Design review: a minibinder against a RelE/ParE family toxin

The starting design is an 84-residue minibinder that rests its first and fourth helices on a mostly helical face of its target, a RelE/ParE family toxin from a type II toxin-antitoxin system in Acidobacteriota.

Target sequence: MSKPVIPRVLAEDDLDRARDHYLATAGTDVAVDFLHDFEKAVTLISRFPETGSPKYGYEPSLAGIRFWPLKKFPFLIFYIETEHQIDVWRVMHSNMDITAGLHDPDSLP

Starting design: SVFEVFEYIDYLLETQGSPEDALKEIIKDLERAFGLELSEEERRAARKYKRELKRAGKDYSEIKKILMIAYYYLEGRLRERKSQ

Backbone model:
């Protein structure tokens, strides 16, 4: 049985921004290929959430966070599993400052 | 948002009689949203997507990919024409 995957607002913004980037720079086919790659990864996270890397989850403020790299694009899905759902916190390009990007997405004023 | 588009396409595939009917509903919804009809060029693209949907058969993953391409291409074209 798999848990529902629920994006937080910053993760939705990350995806919208990445989609728009590919639409502008590479065209509709590539942008959709990225979204398709993302959706496949979400399906795998839903089924096997413990498989994602815990690399950043050892920091106290990020306890429990894992990431899942997309297969075809240089993006990482950051998520945390809770009792009832999987929260996607961020969707970040692998070249970004990951630690700076992983602050609590709901802590903004 | 991307998740809203995922949900929308899933909804259409669950509620329409065929992927081709889902494509027709996408076009209808986009024309209504922008207050514009598809141009001849955009109608040619829609006919191409319809043929691709037939070739996809029952490959749900490929069907969703084709519908997402149709959605984003047509939405982008209509948005551009609306702003002119």
């Amino acid at each position: 049985m798999s848990k529902p995957v629920i994006p937080r607002v910053l993760a939705e913004d990350d995806l919208d921004r990445a989609r728009d980037h590919y639409l502008a720079t590479a065209g509709t086919d590539v942008a959709v290929d990225f979204l398709h790659d993302f959706e496949k990864a979400v399906t795998l996270i839903s089924r096997f959430p413990e498989t994602g890397s815990p690399k950043y989850g050892y920091e106290p403020s990020l306890a429990g966070i894992r990431f899942w790299p997309l297969k075809k694009f240089p993006f990482l899905i950051f998520y945390i599993e809770t009792e009832h759902q999987i929260d996607v916190w961020r969707v970040m390009h692998s070249n970004m400052d990951i630690t700076a990007g992983l602050h609590d997405p709901d802590s903004l004023p | 948002s991307v998740f809203e588009v995922f949900e929308y396409i899933d909804y259409l595939l669950e509620t329409q009689g065929s992927p081709e009917d889902a494509l027709k509903e996408i076009i209808k919804d986009l024309e209504r949203a922008f207050g514009l009809e598809l141009s001849e060029e955009e109608r040619r693209a829609a006919r191409k997507y319809k043929r691709e949907l037939k070739r996809a058969g029952k490959d749900y993953s490929e069907i969703k990919k084709i519908l997402m391409i149709a959605y984003y291409y047509l939405e982008g074209r209509l948005r551009e024409r609306k702003s002119q």

Nothing here is measured: all structures and effects on binding are computed.

On binder helix 1, V2, F3 and F6 cover a hydrophobic patch around target L15, L35 and F38. On helix 4, M68 and I69 lie against target V32, while K64 and K65 form salt bridges with target E39 and D33, respectively. Each round makes one substitution in the current lead, and only improvements are carried forward.

1. F6L replaces a helix 1 phenylalanine that rests on target L35, F38 and E39. The predicted effect on binding is negative. Leucine reaches only E39, and binder M68 loses target H36, although binder F3 picks up target E12. The smaller side chain probably leaves the hydrophobic patch underfilled.

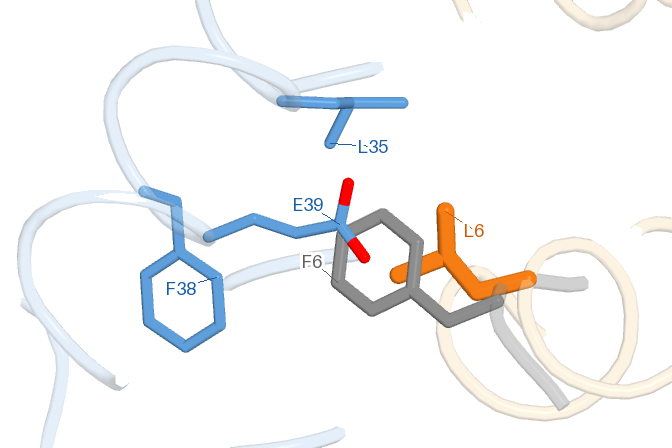
F6L, with the old side chain in gray, the new one in orange, and target L35, F38 and E39 in blue. Here and below, any dashes link polar atoms that lie close in one sampled model; some don't hold up in repeat predictions, and the text doesn't count them.

2. F3W enlarges the helix 1 ring that contacts target P7, L15 and F38. The computed verdict is a gain, and the variant becomes the current lead. Tryptophan keeps those partners and adds target V5 and V42, while binder Y72 gains a hydrogen bond to target R19. The broader ring likely buries more nonpolar surface between the target's strand and helices.

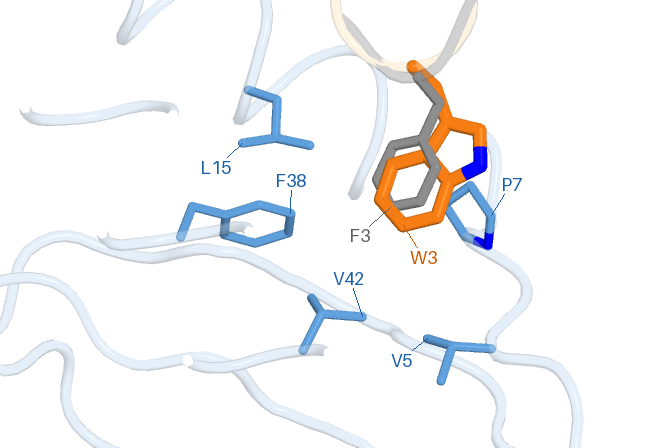
F3W with target V5, P7, L15, F38 and V42.

3. F6H puts histidine where phenylalanine meets target L35, F38 and E39. For this variant, predicted affinity falls far below that of the current lead. No reliable bound arrangement emerges, but a smaller, more polar ring is plausibly a poor partner for L35 and F38.

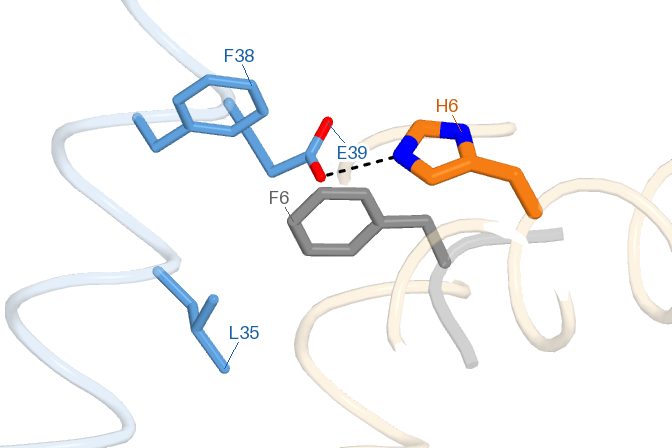
F6H with target L35, F38 and E39.

4. V2T alters a helix 1 valine that touches target L15, R19 and L35 and hydrogen-bonds through its backbone to target D16. Once it is made, the modelled interaction is about as strong as before, and V2 stays. Threonine keeps L15, L35 and the backbone bond and adds hydrogen bonds to D16 and R19, but binder Y72 loses its own bond to R19. That loss and the cost of taking a hydroxyl out of water may cancel the gains.

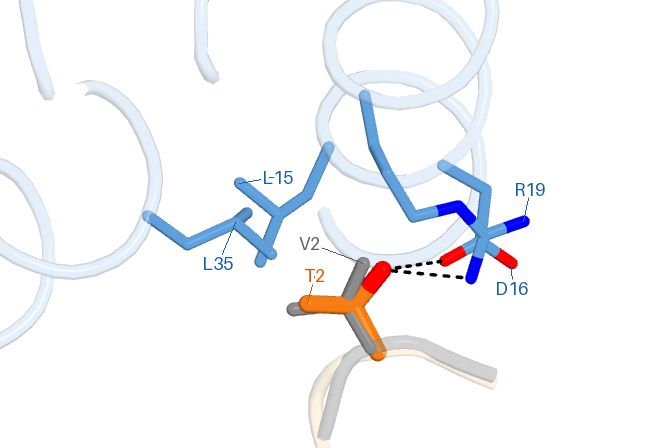
V2T with target L15, D16, R19 and L35.

5. F6R brings a positive charge to the binder position that covers target L35, F38 and E39. The predicted effect on binding is strongly negative. Arginine forms a salt bridge with E39, and binder D10 no longer sits near that like charge. However, L35 and F38 are given up, binder W3 loses target V42, and binder M68 loses target H36. Better charge pairing apparently cannot repay the lost packing.

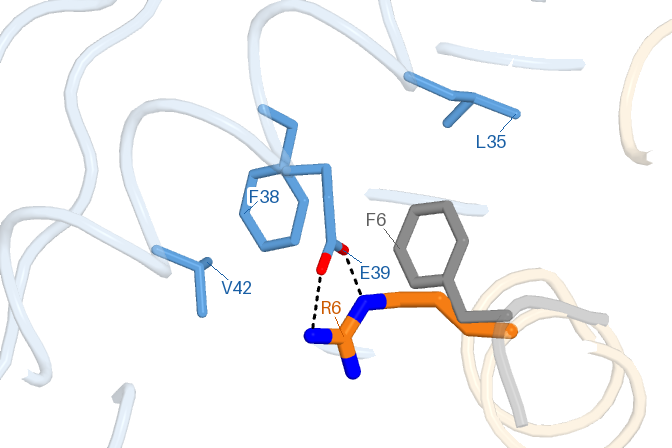
F6R with target L35, F38, E39 and V42.

6. V2Y puts a large ring in place of the valine beside target L15, D16, R19 and L35. The computed verdict is a heavy loss. The variant cannot be placed on the target with confidence; with the binder's backbone close enough to bond to D16, there is probably too little room for tyrosine.

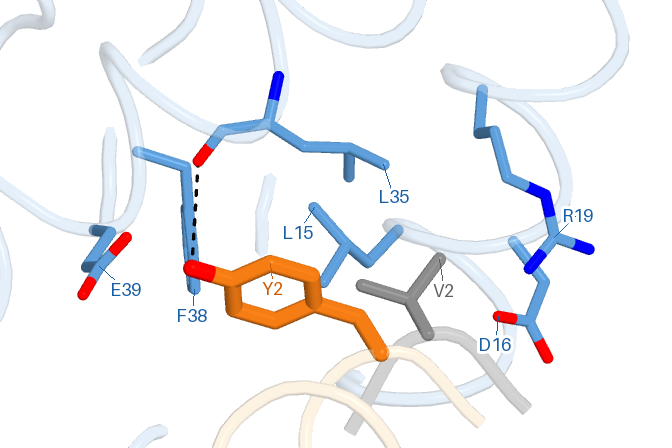
V2Y with target L15, D16, R19, L35, F38 and E39.

7. K65S shortens a helix 4 lysine that pairs with target D33, lies along target H36 and sits near the like charge of target K72. Predicted affinity falls sharply relative to the current lead. The bound geometry is uncertain, but serine has no charge to offer D33 and is likely too short to cover H36.

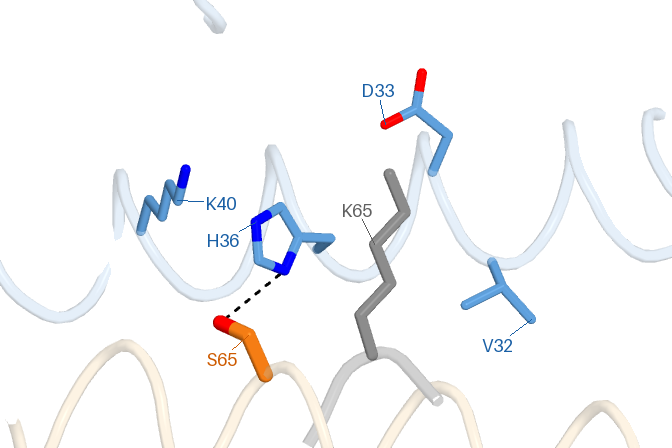
K65S with target V32, D33, H36 and K40.

8. M68A trims the helix 4 methionine that contacts target V32 and H36. Once it is made, the modelled interaction is severely undermined. No dependable complex is predicted. A lone methyl group presumably leaves a gap between helix 4 and the target.

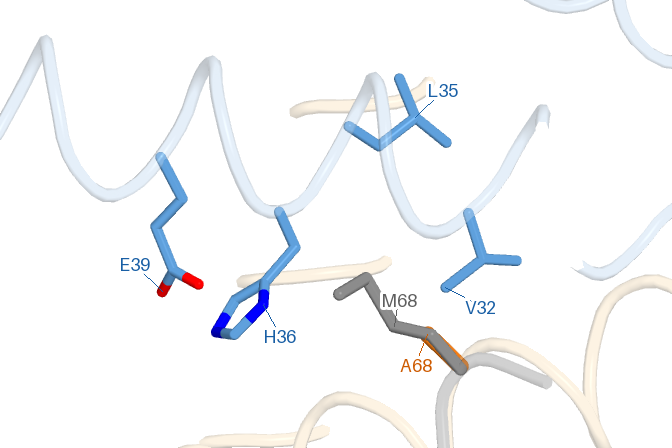
M68A with target V32, L35, H36 and E39.

9. K65Q exchanges the binder lysine at target D33 and H36 for a neutral amide. The expected effect on binding is strongly negative, and the variant's placement is unresolved. Glutamine retains much of lysine's length yet shares serine's fate, which suggests that the positive charge matters.

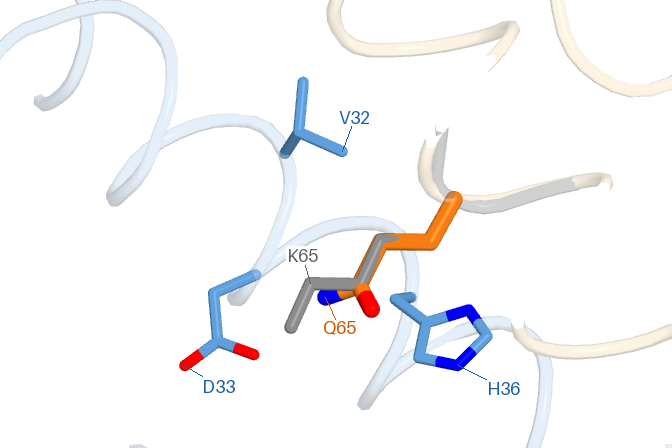
K65Q, laid onto the earlier design's pose, with target V32, D33 and H36.

10. S1M lengthens the binder's first residue, a loop serine that only grazes target E12 and D16. The computed verdict is a loss. Methionine does settle against E12, so the contacts do not explain the result. One possibility is that serine is better at capping the start of helix 1.

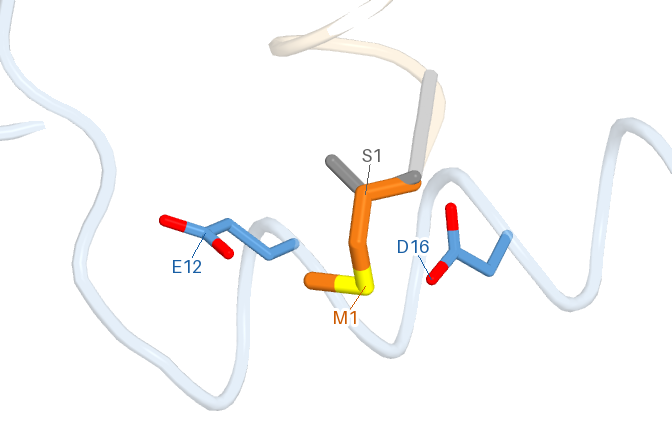
S1M with target E12 and D16.

11. V2F sets phenylalanine where valine meets target L15, D16, R19 and L35. For this variant, predicted affinity drops steeply, and no trustworthy binding geometry is found. Both phenylalanine and tyrosine fare badly while valine-sized threonine is tolerated, so bulk is the likely problem.

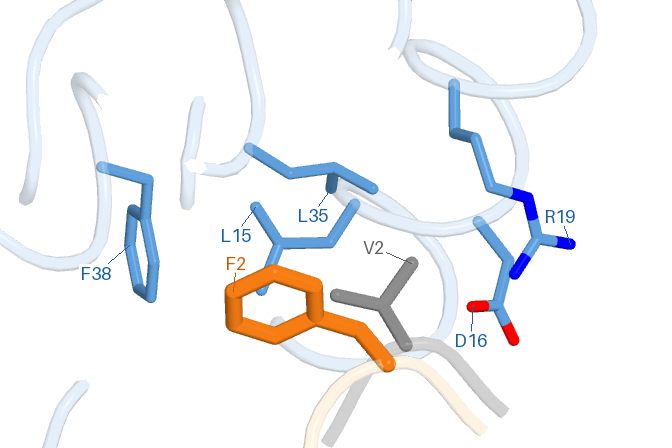
V2F with target L15, D16, R19, L35 and F38.

12. M68L swaps the methionine on target V32 and H36 for a branched side chain of similar size. Once it is made, the predicted interaction is roughly preserved, and M68 stays. Leucine holds V32 but lets go of H36. Set beside alanine, this suggests that hydrophobic bulk matters more here than the H36 contact itself.

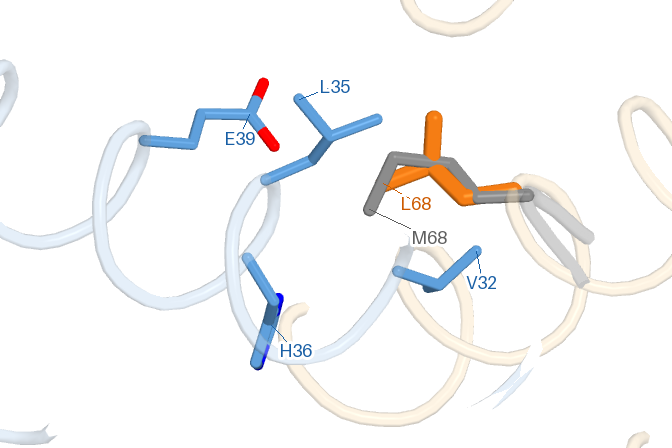
M68L with target V32, L35, H36 and E39.

13. I69T makes a helix 4 residue that leans on target V32 smaller and more polar. The predicted effect on binding is positive, and the current lead now carries F3W+I69T. Threonine only brushes target T28, D29 and V32, so added contact does not account for the gain. A small polar group may simply suit this edge of the site, beside T28 and D29.

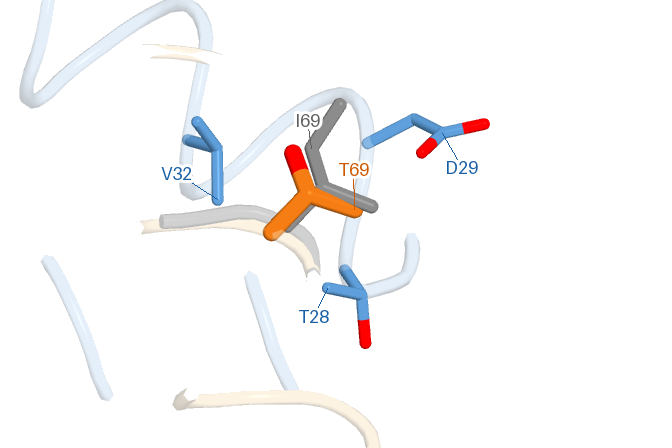
I69T with target T28, D29 and V32.

14. F6I replaces the ring on target L35, F38 and E39 with a branched aliphatic side chain. The computed verdict is a large loss. Isoleucine touches only E39, binder W3 loses target V42, and binder M68 loses target H36. As with leucine, hydrophobicity seems insufficient without phenylalanine's reach and flat shape.

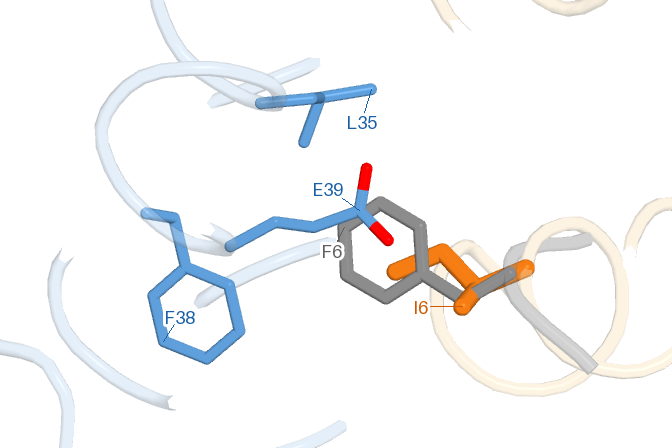
F6I with target L35, F38 and E39.

15. E4K reverses the charge of a helix 1 residue with no lasting target contact. Predicted affinity stays about level with the current lead, which keeps E4. Binder M68 picks up target L35, but the lysine itself finds no steady partner, probably because it points away from the interface.

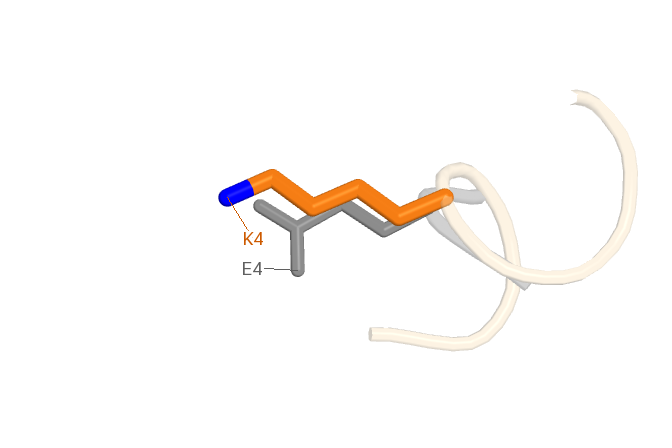
E4K, with no target residue close enough to be drawn.

16. E41D shortens an acidic residue on binder helix 3 that has no consistent contact with the target. Once it is made, the modelled interaction is essentially unchanged, and E41 stays. Aspartate is equally disengaged, and a conservative change outside the interface would be expected to matter little.

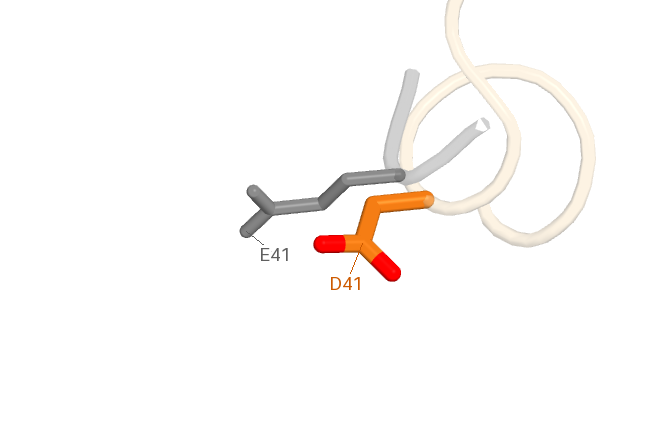
E41D, with no target residue near enough to show.

17. K65E reverses the charge of the binder lysine that pairs with target D33 and rests on target H36. The predicted effect on binding is strongly negative. Glutamate loses both interactions and brings its negative charge close to D33. Repulsion probably compounds the loss of the positive charge that serine and glutamine also lack.

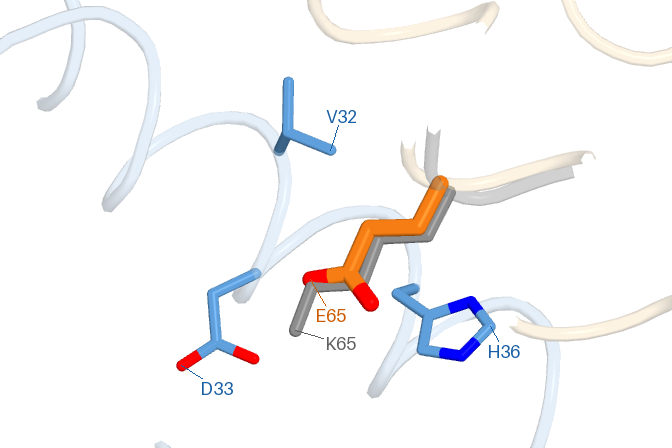
K65E with target V32, D33 and H36.

The best design overall is F3W+I69T. It is predicted to bind better than the starting design, and its interface is modelled with confidence.

Final design: SVWEVFEYIDYLLETQGSPEDALKEIIKDLERAFGLELSEEERRAARKYKRELKRAGKDYSEIKKILMTAYYYLEGRLRERKSQ

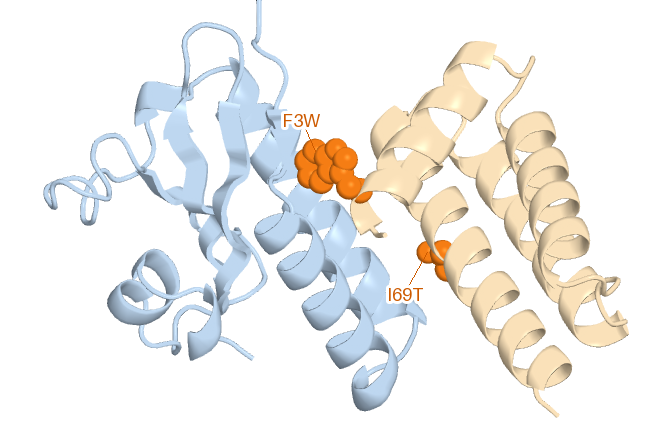
The whole final complex, with the target in pale blue, the binder in pale orange, and the F3W and I69T side chains as orange spheres.

The predictions favor a binder that fits the target's hydrophobic patch closely with helix 1. Binder position 2 needs a compact side chain, valine or threonine, and aromatic rings should be avoided there. Position 3 benefits from tryptophan, which reaches target V5 and V42. Position 6 is best left as phenylalanine against target L35 and F38, since leucine, isoleucine, histidine and arginine all weaken predicted binding.

On helix 4, the predictions favor lysine at position 65 opposite target D33, rather than a neutral or acidic residue. Position 68 needs the bulk of methionine or leucine against target V32, while position 69 does better with threonine than isoleucine. Binder S61, K64 and Y72 support the interface through target H36, E39 and R19, respectively, though none is tested by substitution. Extra contacts alone are a poor guide: methionine at binder position 1 and a salt bridge bought at the expense of hydrophobic packing both lower predicted affinity.